Interviewer: The target is a helix-turn-helix conjugative transposon-like domain-containing protein, with this sequence: MTTRTGKTTDDERGLLPYPVIIAATKGEPQAMNIVCQHYAGYIAHLSMRKLRDERGNTYYGIDEDIRDRLRSKLMQAVLIFKI

The starting antibody Fv is: VH: EVQLVESGGGLVQPGGSLRLSCAASGFTLRLGYTNWVRQAPGKGLEWVGEILSLLPLSTTHYAESVKGRFTISRDDSKNSLYLQMNSLKTEDTAVYYCARDPTLIPPSSGGLEFEAPWGQGTTVTVSS VL: DIVMTQTPLSLSVTPGQPASISCKSSQSLQTSSGVNFLNWVLQKPGQSPQRLIYEASDRLSGVPDRFSGSGSGTDFTLKISRVEAEDVGVYYCMQDFDPLTFGQGTKLEIK

The two are predicted to dock like this:
Amino acid sequence: MTTRTGKTTDDERGLLPYPVIIAATKGEPQAMNIVCQHYAGYIAHLSMRKLRDERGNTYYGIDEDIRDRLRSKLMQAVLIFKI
Amino acid sequence: EVQLVESGGGLVQPGGSLRLSCAASGFTLRLGYTNWVRQAPGKGLEWVGEILSLLPLSTTHYAESVKGRFTISRDDSKNSLYLQMNSLKTEDTAVYYCARDPTLIPPSSGGLEFEAPWGQGTTVTVSS
Amino acid sequence: DIVMTQTPLSLSVTPGQPASISCKSSQSLQTSSGVNFLNWVLQKPGQSPQRLIYEASDRLSGVPDRFSGSGSGTDFTLKISRVEAEDVGVYYCMQDFDPLTFGQGTKLEIK
């Protein structure tokens, strides 16, 4: 498993092509999917929790409710983003 | 080390404006949730607003008592957040804190462990 | 908004005795994976608030094990097994499900 600290560096400014950003702000589905995939690792990182299985054992995994909420907020932010 | 420092508080008349700053060191404000929380003299903690930061995008939400008057923004070049406060009222008098509430994954463990440092606060006094 | 109700609002405790604070939320704070978005925060006199407990029961690093959190869904409890003088301050429950809201606070004093 690849782990990251909560600290973000300048190399995480990895660029989406400007035409993709523009199309996504207009709601174009393939462009929106590209944006969501670009941020998927960051969203997964923010959604990691210490979880329990049915026997009470602790494991680390993604809480799907948190991840889904963050993805929805990302899509909302894209749709209201102004050039 | 990990630190948040609020600044920009002061004395202002009702109807005035003031901009608070929250500067981060030891980590970036470009990912996760950061909140403004205030505490009026002798009172409890009150949430003011949040920014969820998702490079370079963000979304904000505000308490009803400040909506339309307060705006949260982010300046990545200074690793800082701002709270722009307009149309200030006497009931806005408080110590203002910025508080980070991120989920962190320790690099070596594969698990989640985090600390959400509160800043020291900055005092805003709104009076005639 | 999710309303958080704390009881009691004030405690006066003899050193070495236990203390218990209740927090109830107006709606469930639990995800389908069982994560509870409930935190306990202490503000000591003259200091900024600091988190003690996250996800209902997990202590932050450096928090003494005499502090324990429990509960799920809408009902949560913070217990201090043996109160010490350094524990004085105001305790808040805080939910971070959406948006962030606080209980009224419980002032803990030494009698």

Designer: All structures and binding changes here are computed predictions, unconfirmed by measurement.

Interviewer: Numbering each chain sequentially, with H: for heavy, L: for light and no prefix for the target, what does H:G111E in CDR-H3 do?

Designer: It is predicted to leave binding about the same. Neither glycine nor glutamate keeps steady contact with the target, and the starting design remains the running best.

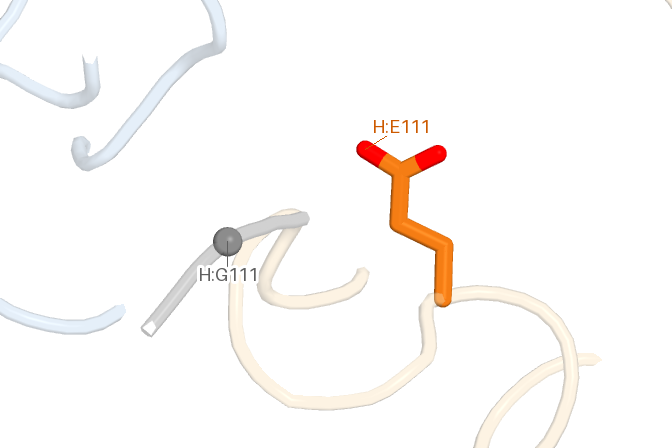
H:G111E with the old binder overlaid on the new pose, old residue gray and new orange; target residues, blue in other close-ups, are too distant to appear. Only one of the repeated predictions is pictured each time, with dashes for its possible hydrogen bonds; the discussion ignores those that don't recur across predictions.

Interviewer: What about H:L57F in CDR-H2?

Designer: This replacement is predicted to strengthen binding. Leucine rests against the target's Val78 and Phe81, while phenylalanine also reaches Ile21, Val35, Tyr39 and Ala77. The larger ring probably fills this mostly helical, hydrophobic pocket more completely. The mutant becomes the running best.

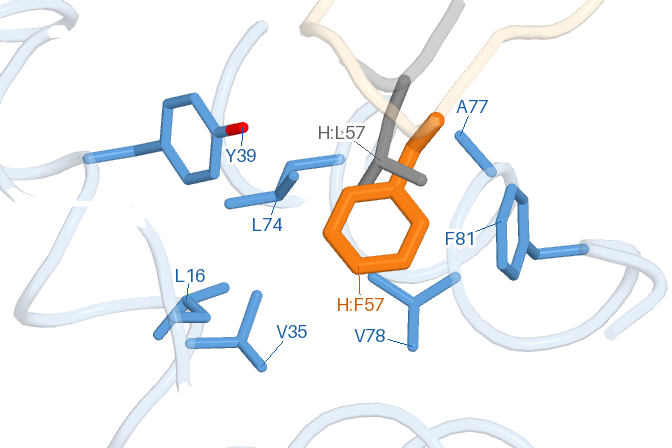
H:L57F among target residues including Val35, Tyr39, Ala77, Val78 and Phe81.

Interviewer: And H:F57H at the same position?

Designer: That mutant is expected to be a far weaker binder. No reliable pose emerges, so its contacts are unknown. Histidine is aromatic but smaller and more polar, which may suit the nonpolar pocket poorly. H:Phe57 stays.

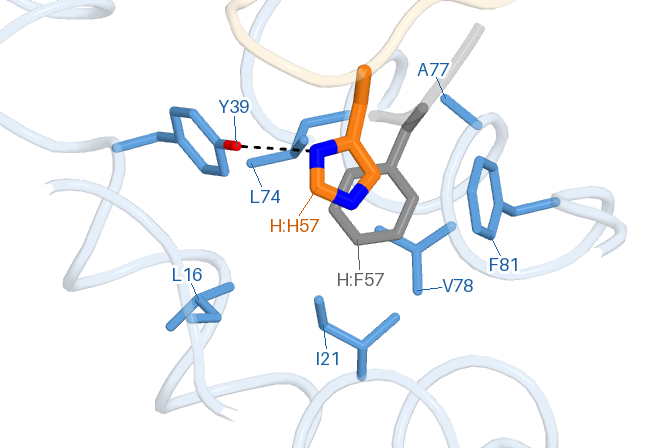
H:F57H with target residues including Ile21, Tyr39, Val78 and Phe81.

Interviewer: How does the neighboring H:S58A fare?

Designer: Predicted binding is essentially unchanged. Serine and alanine both only graze Ala77 and Ile80, so the hydroxyl seems to matter little. Serine is retained.

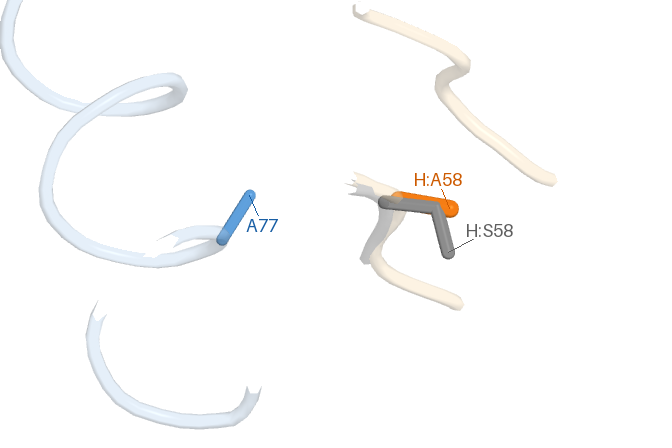
H:S58A beside target Ala77.

Interviewer: What happens with H:L31I in CDR-H1?

Designer: The complex is predicted to be about as stable as before. Leucine lies against Tyr42, and isoleucine touches Leu46 as well. Either hydrophobic shape appears adequate, and the running best keeps leucine.

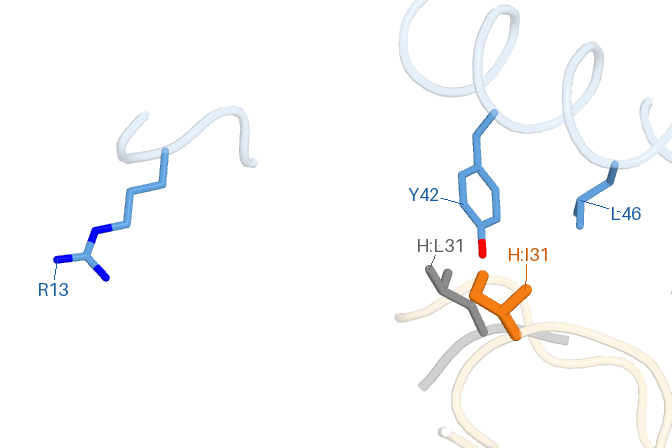
H:L31I with target Arg13, Tyr42 and Leu46.

Interviewer: What about H:P102I/L:F97Y, in CDR-H3 and CDR-L3?

Designer: The pair is predicted to stabilize the complex, and both enter the running best. Neither H:Pro102 nor H:Ile102 has a lasting target contact. L:Tyr97 keeps the backbone hydrogen bond that phenylalanine makes to Arg69, and elsewhere H:Leu52 gains packing against Leu70. A subtle loop adjustment is possible, but the contacts give no clear cause, and neither replacement can be credited alone.

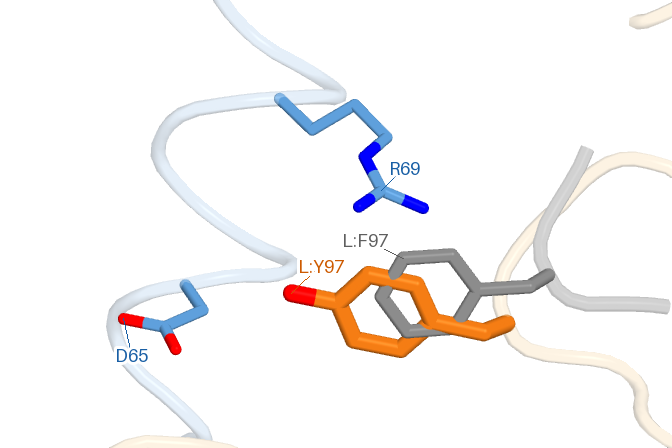
L:F97Y with target Asp65 and Arg69.

Interviewer: And H:R30Q in CDR-H1?

Designer: It is expected to be a comparable binder. Neither side chain engages the target consistently, so the positive charge looks dispensable. The replacement is not carried forward.

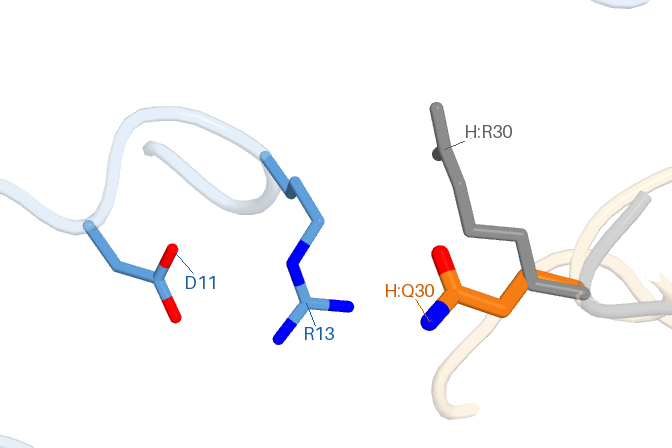
H:R30Q with target Asp11 and Arg13.

Interviewer: What does L:S57Y do in CDR-L2?

Designer: No real change in binding is predicted. Serine just brushes Arg52, whereas tyrosine settles against it. Aromatic rings often pair well with arginine, but this contact brings no evident benefit, so serine stays.

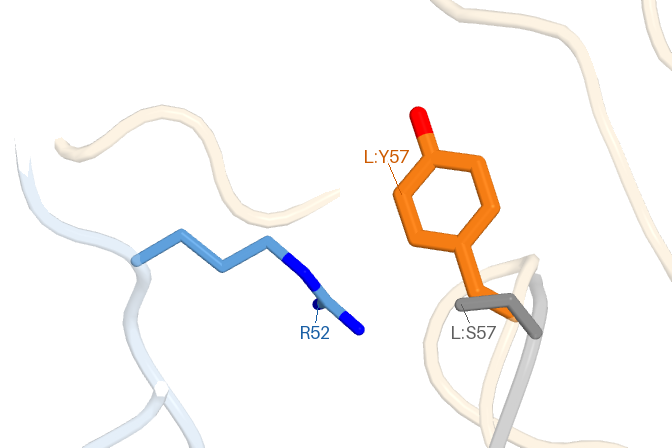
L:S57Y beside target Arg52.

Interviewer: How about H:L55R in CDR-H2?

Designer: It is predicted to weaken binding. The backbone hydrogen bond to Tyr39 survives, but the pose shifts and H:Phe57 picks up Leu16. A long, charged side chain may fit less comfortably than leucine beside the hydrophobic pocket. The running best stands.

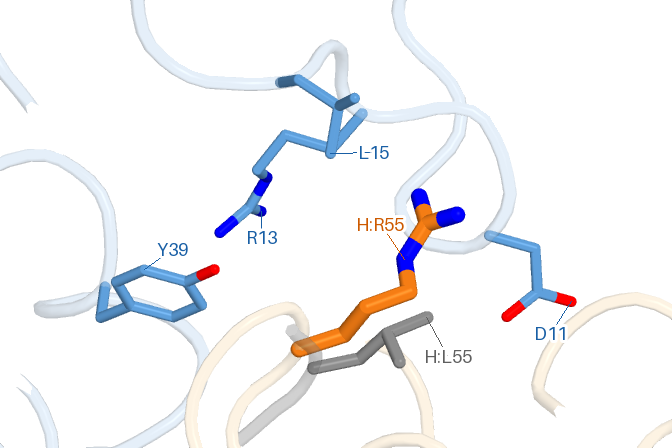
H:L55R with target Asp11, Arg13, Leu15 and Tyr39.

Interviewer: And H:L104P in CDR-H3?

Designer: Predicted stability stays about level. Leucine only skims His45 and Met48, while proline packs against both and forms a backbone hydrogen bond to His45. H:Leu112 also gains contact with Met48. These additions yield no clear advantage, so leucine is kept.

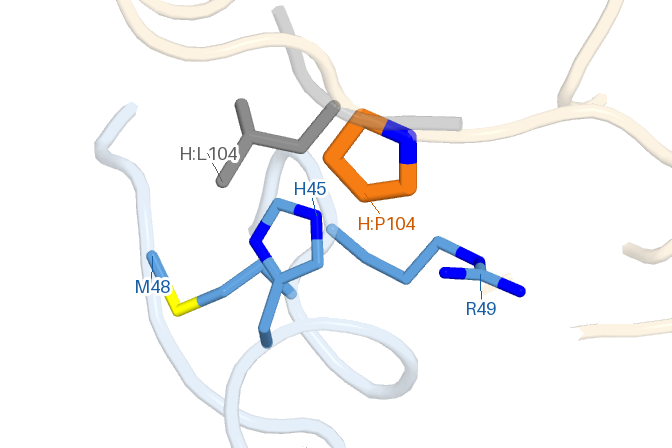
H:L104P with target His45, Met48 and Arg49.

Interviewer: What does H:L31I do on the current running best?

Designer: Again, binding is predicted to be similar. Isoleucine adds Leu46 to the Tyr42 contact as before, suggesting that the intervening replacements leave this position's tolerance intact. H:Leu31 remains.

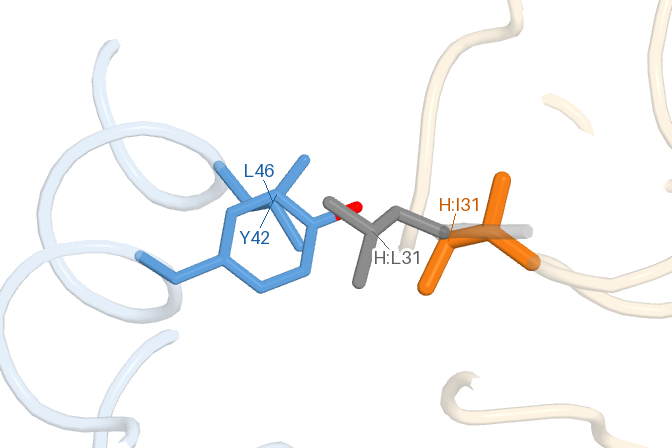
H:L31I with target Tyr42 and Leu46.

Interviewer: What about L:S33G in CDR-L1?

Designer: This one is predicted to destabilize the complex. Serine sits against Asp63, but glycine makes only glancing contact with Leu51, Arg52 and Asp63, and H:Leu52 loses Leu70. Removing the side chain probably costs packing and may loosen the loop. Serine stays.

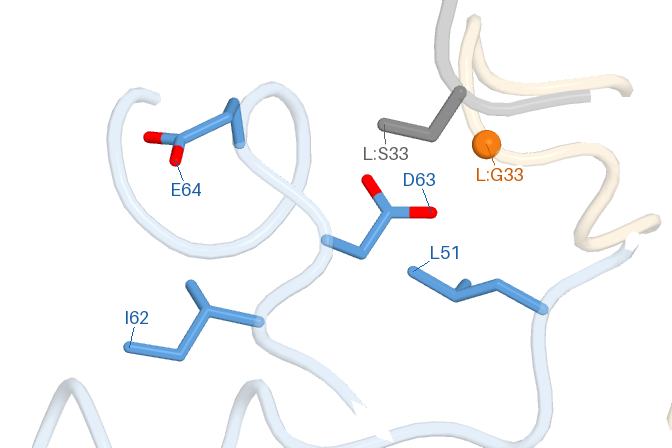
L:S33G with target Leu51, Ile62, Asp63 and Glu64.

Interviewer: How does H:L31N/L:E55Y, in CDR-H1 and CDR-L2, fare?

Designer: It is expected to be a much weaker binder and is set aside. H:Asn31 still meets Tyr42, though with a polar amide in place of leucine. L:Glu55 lies against Arg49 and Lys50 and hydrogen-bonds to the Lys50 backbone. Tyrosine packs and hydrogen-bonds with Arg49 but gives up Lys50. Losing a negative charge beside this basic strand could hurt, as could losing hydrophobic surface at Tyr42, but the effects cannot be separated.

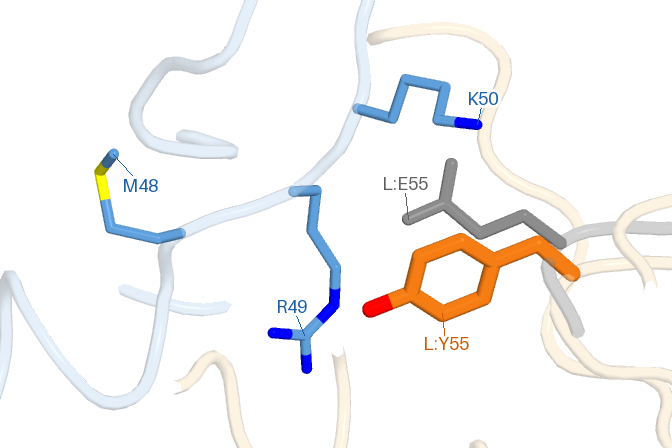
L:E55Y with target Met48, Arg49 and Lys50.

Interviewer: What happens with H:P56Y in CDR-H2?

Designer: It is predicted to weaken binding sharply. Proline rests on Phe81, whereas the mutant has no trustworthy pose from which to read contacts. Tyrosine may be too bulky here, though that is conjecture. The running best is unchanged.

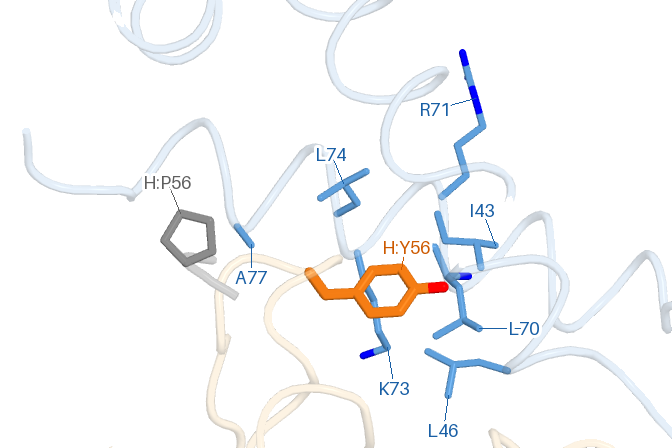
H:P56Y overlaid on the earlier design's pose, with target residues including Leu70, Lys73, Leu74 and Ala77.

Interviewer: And H:Y33E/H:F114Y, in CDR-H1 and CDR-H3?

Designer: Together they are predicted to destabilize the complex greatly. H:Tyr33 packs against Leu70, while glutamate scarcely reaches Lys73. Neither H:Phe114 nor H:Tyr114 holds a steady contact. The pose moves, with H:Leu52 losing Leu70 and H:Phe57 gaining Leu16. Trading a ring for a charge beside Leu70 is a plausible cause, but H:F114Y may contribute. Neither is kept.

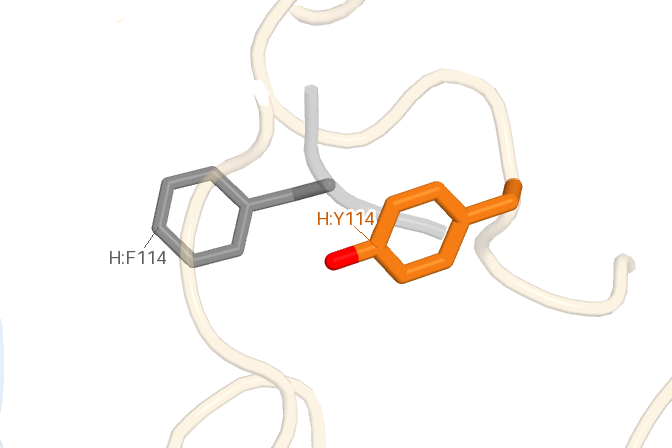
H:F114Y with the old binder overlaid on the new pose and no target residue near enough to draw.

Interviewer: What happens with H:P56I in CDR-H2?

Designer: This mutant is expected to be a stronger binder and becomes the running best. Isoleucine touches Phe81 just as proline does, so the contacts alone do not explain the gain. A branched aliphatic side chain may fit that ring better than proline while avoiding tyrosine's bulk.

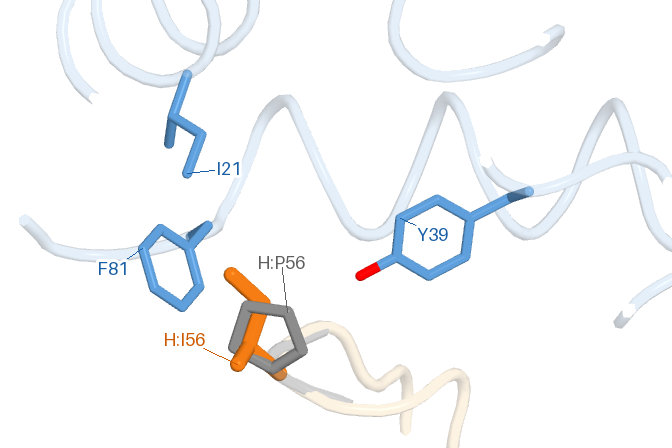
H:P56I with target Ile21, Tyr39 and Phe81.

Interviewer: Which design ranks best overall?

Designer: The one carrying H:P56I/H:L57F/H:P102I/L:F97Y, which has a confidently modelled interface and is expected to be a far stronger binder than the start. Its sequence is: VH: EVQLVESGGGLVQPGGSLRLSCAASGFTLRLGYTNWVRQAPGKGLEWVGEILSLLIFSTTHYAESVKGRFTISRDDSKNSLYLQMNSLKTEDTAVYYCARDITLIPPSSGGLEFEAPWGQGTTVTVSS VL: DIVMTQTPLSLSVTPGQPASISCKSSQSLQTSSGVNFLNWVLQKPGQSPQRLIYEASDRLSGVPDRFSGSGSGTDFTLKISRVEAEDVGVYYCMQDYDPLTFGQGTKLEIK

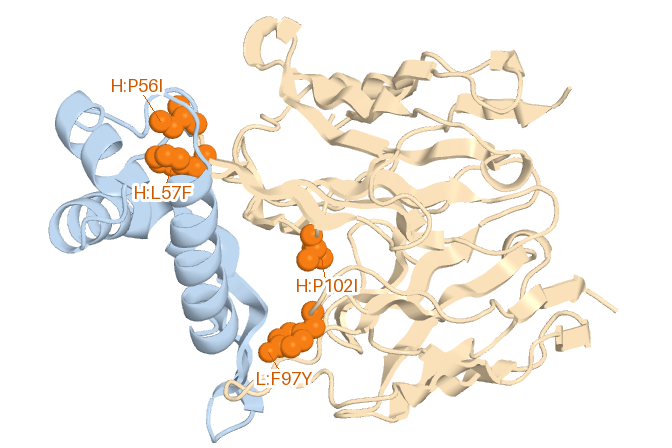
The final complex, with the target pale blue, the binder pale orange and side chains that differ from the start as orange spheres.

Interviewer: What does this target want from a binder?

Designer: The predictions favor a hydrophobic CDR-H2 against the target's helices. Phenylalanine is preferred at H:57, reaching Val35, Tyr39, Leu74, Ala77, Val78 and Phe81, and isoleucine at H:56, beside Phe81. H:Leu52, H:Leu54 and H:Leu55 extend that surface, with H:Tyr33 on Leu70 and either leucine or isoleucine at H:31 on Tyr42.

The light chain supplies most of the modelled polar contacts. L:Thr31 and L:Ser32 hydrogen-bond to Asp63 and Asp65 respectively, with L:Ser33 against Asp63. The acidic L:Glu55 and L:Asp58 meet Lys50, and the L:Tyr97 backbone bonds to Arg69, although that tyrosine's advantage is seen only together with H:Ile102.

The predictions disfavor histidine at H:57, tyrosine at H:56, arginine at H:55 and glycine at L:33, along with the pairs H:L31N/L:E55Y and H:Y33E/H:F114Y. Extra contacts at H:104 or L:57 make little difference. What they favor most clearly is well-fitted nonpolar side chains around Phe81, with the light chain's polar contacts preserved.